Scientist: A helical methionine, touched by both CDR1 and CDR3 of the starting nanobody, marks this site on the DNA-directed RNA polymerase subunit alpha from Clostridium.

The target sequence is: MRKNKRDELRELNLSIRAYNSLRNMGINTLEDLSMYSKKQLYQFKGIGIVSLRKIEKGLDKKNMKMEAV

The starting nanobody is: QWQLVESGGGLVQAGGSLRLSCTASGFTSRIKITGWYRQTAGNEREWVAFINTKGLALYADSVKGRFTISRDNAKNTVYLQMNSLKPEDTAVYYCAARVRSRGGRAGAVTYWGQGTPVTVSS

Predicted structure:
């Protein structure tokens, strides 16, 4: 199935603040998310340890991982 | 072929400034993030700064307030302005570009420049 305009970030069950933070940074897909490390994402307003755990879980469901460094 | 070419490294005294440049050629439309890592002998590469295609910048805590990353899209060039340099900033600085994976690999592929040495003397 070819990718459509679904909002993949909504599948992560993030708070509205965390979700808006990612969208404001231009992160719109799980692939975009996988381009950052946890250390890098943690620096953004509204992205804390709970959000990072949800992001990791969502990526794991798709056999994706964040960058290590 | 494609490549990342760094420039601007050198020797500078503590408190001084340097501006690094990284120019990309080839498949620049696939680049999602461009930035800088640095490495000292015997250590892993340390992330320094990234800038994304919307121009939003991220910095490691150790360089916030001293370093500024910027982008010139017309020249496919990313700059790292390094101010208030400390001896601890001494390292080889590598430009890095992350692009979307095409080969079924999850996440991104990172391409590296050759590195530009920076020495900050006390």
């Amino acid at each position: 199935m070819r990718k459509n305009k679904r909002d993949e970030l909504r599948e992560l069950n993030l708070s509205i603040r965390a979700y808006n933070s990612l969208r404001n940074m231009g992160i719109n897909t799980l692939e975009d998310l996988s381009m950052y490390s946890k250390k890098q994402l943690y620096q953004f307003k509204g992205i804390g340890i709970v959000s990072l755990r949800k992001i990791e879980k969502g990526l794991d469901k798709k056999n994706m991982k964040m960058e290590a460094v | 072929q494609w490549q990342l070419v760094e420039s601007g490294g050198g020797l500078v005294q503590a408190g001084g400034s340097l501006r690094l440049s990284c120019t990309a050629s080839g498949f620049t439309s696939r680049i999602k993030i461009t930035g800088w890592y640095r490495q000292t002998a015997g250590n892993e590469r340390e992330w320094v700064a990234f800038i994304n295609t919307k121009g939003l910048a991220l910095y490691a805590d150790s360089v916030k307030g001293r370093f500024t990353i910027s982008r010139d899209n017309a020249k496919n060039t990313v700059y790292l302005q390094m101010n208030s340099l400390k001896p601890e900033d001494t390292a080889v600085y590598y430009c890095a570009a992350r692009v979307r994976s095409r080969g079924g690999r999850a996440g991104a592929v990172t391409y590296w420049g050759q590195g530009t040495p920076v020495t900050v003397s006390s």

Numbering runs sequentially along each chain, with no antibody scheme. How do the two meet?

Colleague: That methionine, the target's M35, lies against the binder's K32, I33, R100 and A108, with the target's acidic E31, D32 and E67 nearby. CDR2 and the framework cover the target's M25, Y36, Q40, Q43 and F44. All structures and rankings here come from computation, with nothing measured.

Scientist: What does R98E do in the first round?

Colleague: It ranks far lower. The binder's R98, in CDR3, hydrogen-bonds to the target backbone at M35 and V69 and forms a salt bridge with E67. Glutamate cannot donate those bonds and probably repels E67, though the variant has no reliable docked structure to inspect.

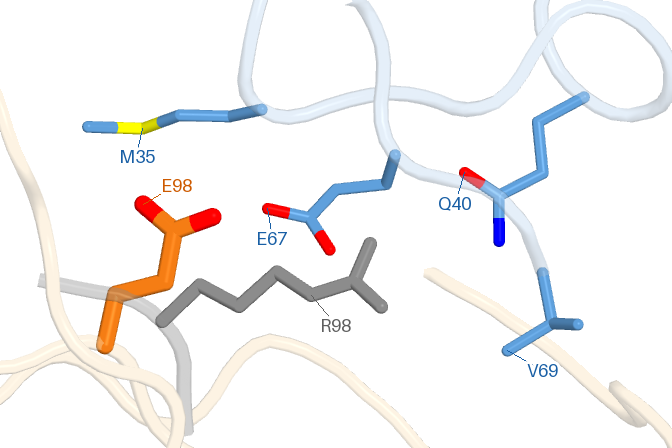
R98E laid onto the earlier pose, with the old side chain gray, the new one orange, and target M35, Q40, E67 and V69 blue. Only one of the repeated predictions is pictured each time, with dashes for its possible hydrogen bonds; only those that persist from model to model count as bonds in the text.

Scientist: And N52G/L58R/T110V?

Colleague: This also ranks far lower than the start. In CDR2, N52 normally bonds to the target's M25 backbone and L58 rests against its Y36, Q40 and F44, while T110 in CDR3 only grazes its E67. Putting a charge against aromatic rings may be costly, but the pose is uncertain and no mutation can be blamed alone.

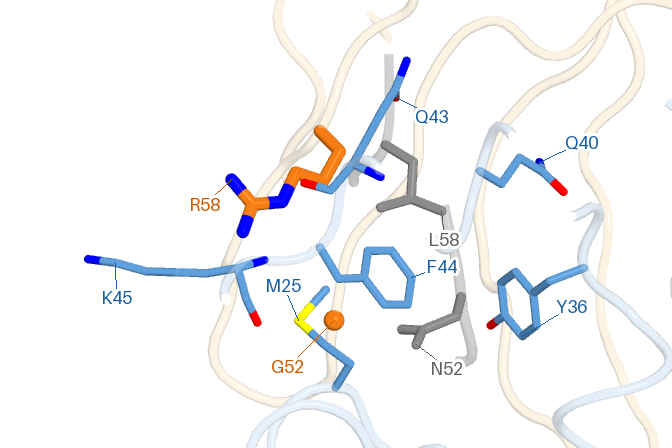
L58R and N52G near target M25, Y36, Q40 and F44.

Scientist: How about A106G, in CDR3?

Colleague: The ranking is about level, so the start remains the running best. Alanine leans on the target's M64, whereas glycine only brushes M64 and S34. The binder's S101 loses its backbone bond to target E31, and its W47 gains contact with target K39. The methyl group seems to matter little.

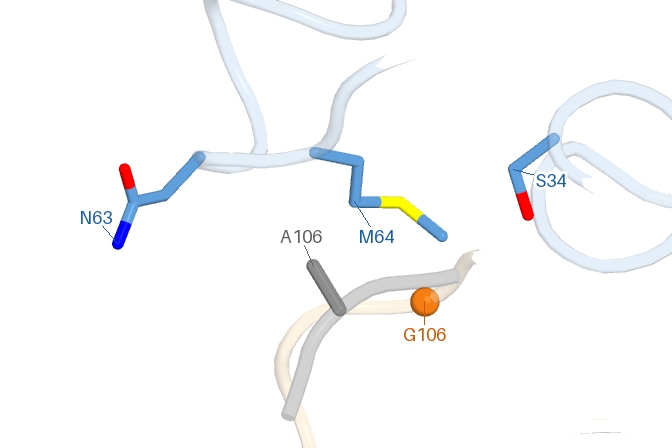
A106G beside target S34, N63 and M64.

Scientist: Where does I33T/R98L land?

Colleague: It ranks lower, and is dropped. Threonine puts a smaller, polar group where CDR1's I33 meets the target's M35 and Y36, and leucine lacks the charge and hydrogen-bond donors of the binder's R98. Either could hurt, and no dependable pose shows the new contacts.

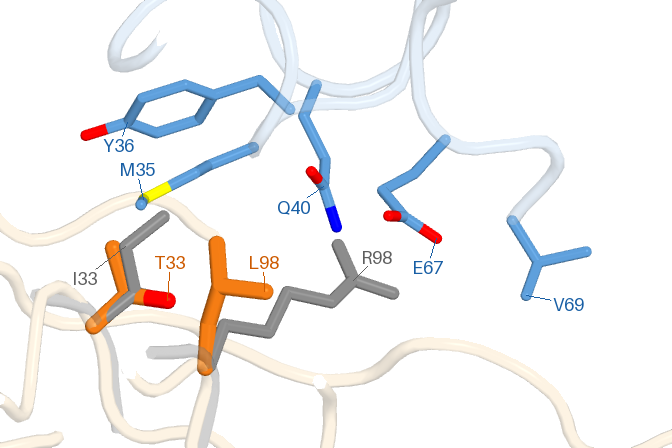
R98L and I33T laid onto the earlier pose, with target M35, Y36, E67 and V69.

Scientist: What about N52F/K54T/L58M, all in CDR2?

Colleague: That ranks lower too, leaving the start in place. Phenylalanine cannot keep asparagine's bond to the target's M25 backbone, threonine shortens the side chain that reaches its G26, and methionine is a more flexible partner for its Y36 and F44. The placement is too uncertain to tell which matters.

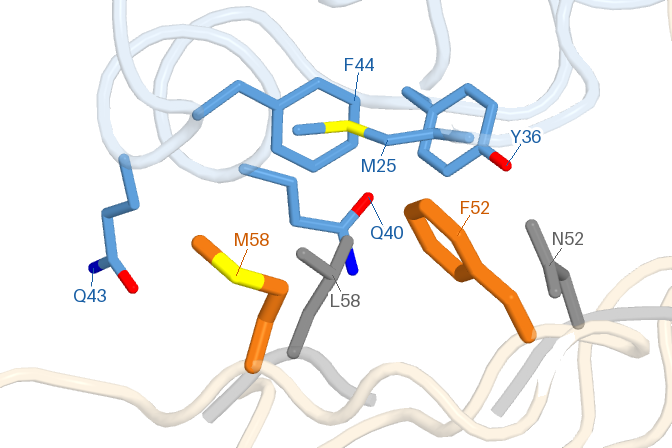
L58M and N52F with target M25, Y36, Q40 and F44.

Scientist: What comes of R100S?

Colleague: It ranks higher and becomes the running best. Arginine at this CDR3 position lies against the target's E31 and M35 and pairs with the charge of E31, while serine hardly reaches either. The contacts don't explain the gain.

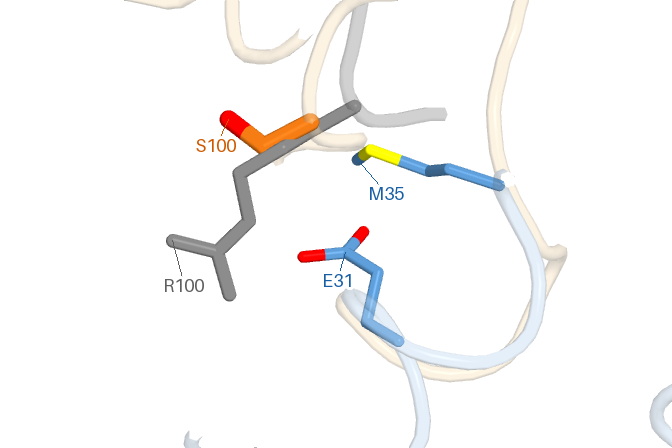
R100S beside target E31 and M35.

Scientist: With that serine in place, how does A108D fare?

Colleague: It ranks lower, so alanine stays. The small CDR3 side chain sits against the target's M35, and aspartate trades that contact for a hydrogen bond to its S34. Plausibly, the bond cannot repay the cost of bringing a negative charge near the target's E31 and E67.

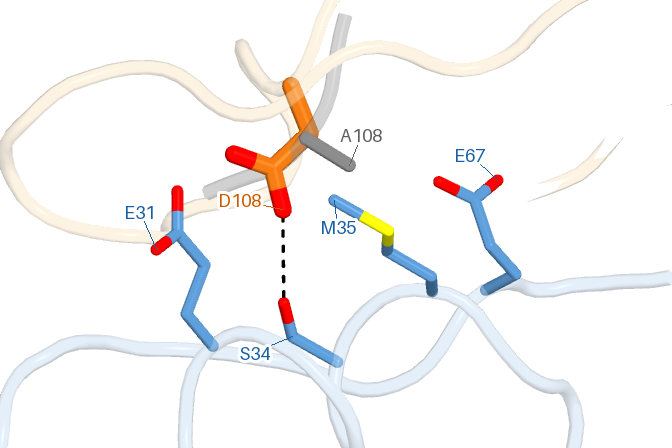
A108D among target E31, S34, M35 and E67.

Scientist: And N52L on its own?

Colleague: The variant ranks lower and is set aside. In the running best, N52 hydrogen-bonds to the target's M25 backbone and to Y36. Leucine offers only nonpolar contact with Y36, although the binder's K54 gains a bond to the target's N24 backbone. I infer that this spot favors a side chain that can satisfy polar partners.

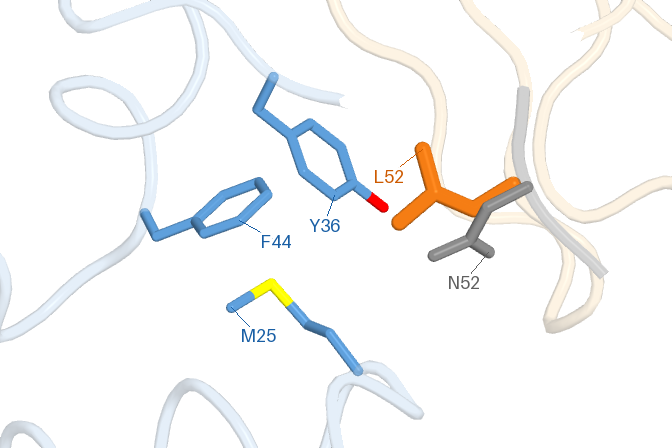
N52L with target M25, Y36 and F44.

Scientist: What does the round with L58I give?

Colleague: A higher ranking, and isoleucine is carried forward. Both isomers touch the target's Y36, Q40, Q43 and F44, but the surroundings shift. In the framework, Y37 gains a hydrogen bond to target Q40, D61 gains one to target Q43, and W47 settles against that same glutamine. Meanwhile the binder's K32 loses its salt bridge to target D32, N52 its bond to target Y36, and L56 its contact with target F44. Branching nearer the backbone may seat the framework more favorably.

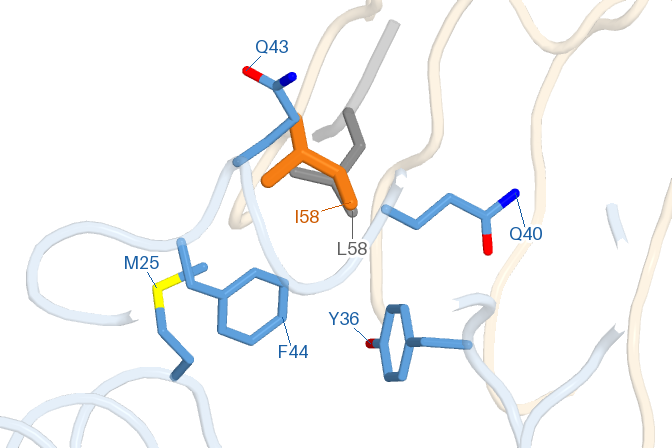
L58I against target Y36, Q40, Q43 and F44.

Scientist: How does Y59S/A108I compare?

Colleague: It ranks about the same, and neither mutation is kept. Binder position 59 only skims the target's Q43 either way, and isoleucine at 108 meets its M35 as alanine does. Among other shifts, the binder's F50 picks up target Y36 and F44 while its I58 lets go of Y36 and Q40, so gains and losses may cancel.

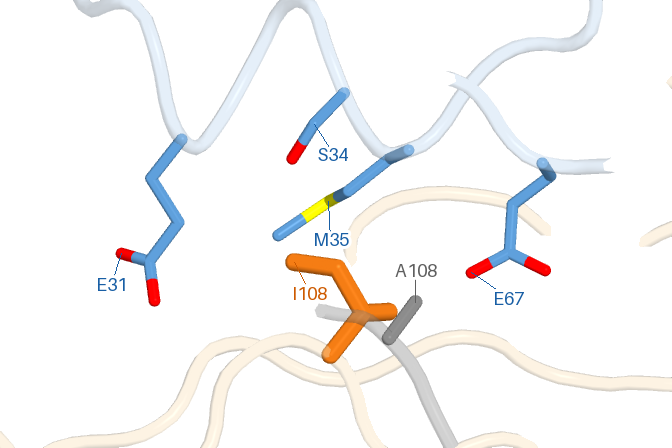
A108I among target E31, S34, M35 and E67.

Scientist: What happens with K32W/I33L/A57P?

Colleague: Together they rank higher, giving a new running best. In CDR1, tryptophan covers the target's D32 and M35, where lysine by now reaches only M35, and leucine keeps isoleucine's contacts with M35 and Y36. Proline in CDR2 grazes the target's M25, where alanine has no stable contact. The binder's S100 gains a bond to target E31 and contact with M35, while its R98 loses the salt bridge to target E67. Broader packing or a stiffer CDR2 could help, but the mutations aren't separated.

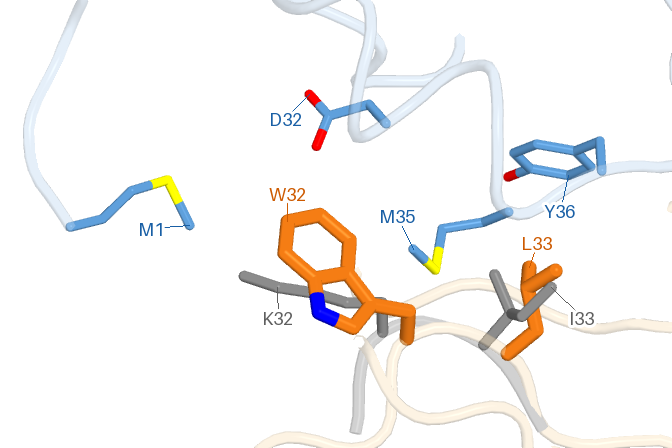
I33L and K32W beside target D32, M35 and Y36.

Scientist: And I58Q/S100F/R105D?

Colleague: That combination ranks far lower and is discarded. Glutamine at 58 bonds to the target's Q40 backbone and still touches F44, but gives up isoleucine's contact with Y36 and Q43. Phenylalanine at 100 lies on the target's E31 and M35 without serine's hydrogen bond. At 105 in CDR3, a bond to the target's K62 backbone gives way to contact with its K65. Poorer hydrophobic packing at 58 is only one possible cause.

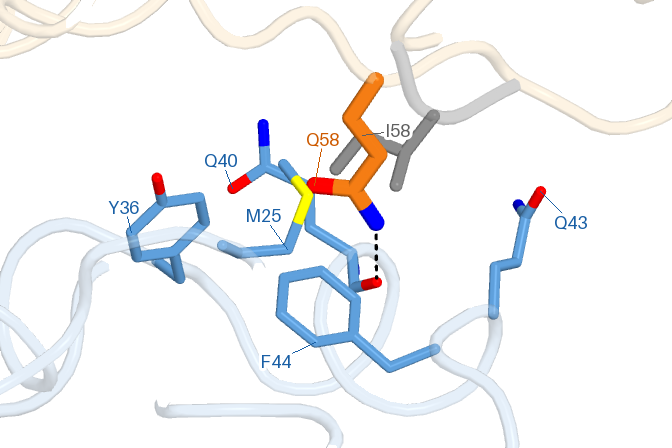
I58Q with target Y36, Q40, Q43 and F44.

Scientist: Where does L56I/A106G fall?

Colleague: Its rank is essentially unchanged, so the running best stands. Isoleucine in CDR2 rests on the target's M25 just as leucine does. Alanine at 106 has no persistent contact here, and glycine only skims the target's S34, M64 and K65. The binder's G107 gains a backbone bond to target S34, while its L33 slips off target M35.

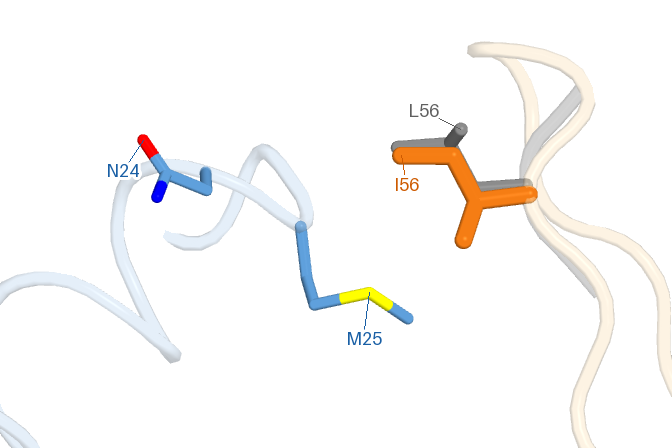
L56I beside target N24 and M25.

Scientist: What about L56I/S100R?

Colleague: This pair ranks higher, and both are kept. Position 56 still meets the target's M25, and the bond from binder G107 to target S34 appears again. Arginine stays against the target's M35 and replaces serine's hydrogen bond with salt bridges to E31 and D32. It reaches only E31 of that pair in the starting design, where serine is preferred, so its value may depend on its neighbors. Neither mutation is isolated here, though.

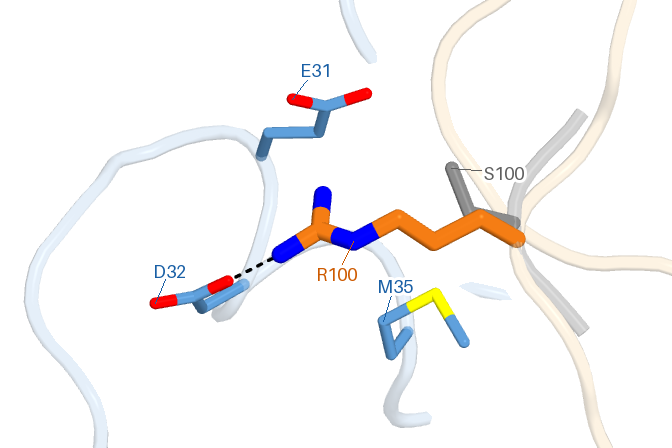
S100R with target E31, D32 and M35.

Scientist: How does R98M do on that background?

Colleague: It ranks far lower, and arginine stays. The binder's R98 now hydrogen-bonds to the target's Q40 and to the backbone of M35 and V69, whereas methionine merely touches E67. The binder's Y37 and F50 also lose their hold on target Q40, and its W47 leaves target K39. A long side chain apparently cannot stand in for arginine's polar head.

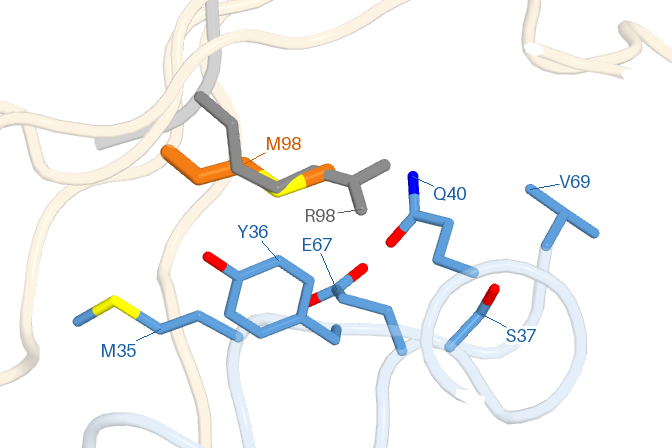
R98M among target M35, Q40, E67 and V69.

Scientist: And R100T?

Colleague: Threonine ranks lower and is not kept. It retains contact with the target's M35 but loses the salt bridges to E31 and D32. Further along CDR3, A106 leaves target M64 and G107 loses its bond to target S34. This suggests that the long, positive side chain helps in this background.

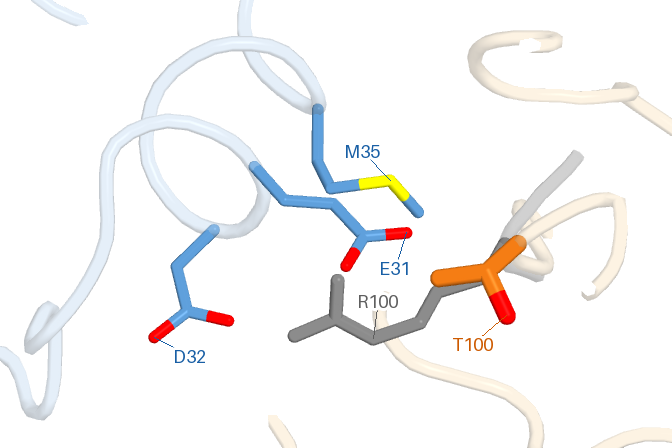
R100T beside target E31, D32 and M35.

Scientist: Which design is best overall?

Colleague: The one carrying K32W/I33L/L56I/A57P/L58I, with arginine back at 100. It ranks far higher than the start, and its interface is predicted with confidence.

Its sequence is: QWQLVESGGGLVQAGGSLRLSCTASGFTSRIWLTGWYRQTAGNEREWVAFINTKGIPIYADSVKGRFTISRDNAKNTVYLQMNSLKPEDTAVYYCAARVRSRGGRAGAVTYWGQGTPVTVSS

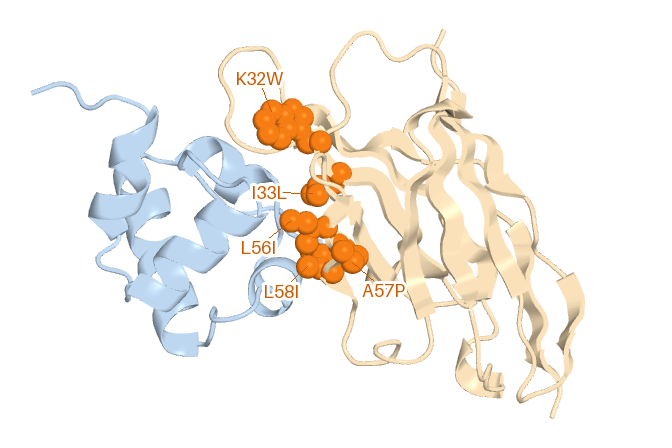
The whole final complex, with the target pale blue, the binder pale orange, and side chains that differ from the start as orange spheres.

Scientist: So what does this target want from a binder?

Colleague: Most clearly, the predictions favor arginine at binder position 98, bonding to the target's Q40 and its backbone at M35 and V69. They favor asparagine at 52 for the target's M25 backbone, and isoleucine at 58 against its Y36 and F44, supported by the binder's framework Y37, W47, D61 and K64 around the target's Q40 and Q43.

Tryptophan at 32, leucine at 33 and isoleucine at 56 cover the target's M35, Y36 and M25, though they and proline at 57 are favored only as parts of combinations. Arginine at 100 is favored where it reaches both E31 and D32 of the target, while 106 tolerates alanine or glycine.

For predicted binding, avoid acidic or nonpolar replacements at 98, leucine at 52 and aspartate at 108. Polar or charged residues at 58 also look unfavorable, although that evidence comes only from combined mutations.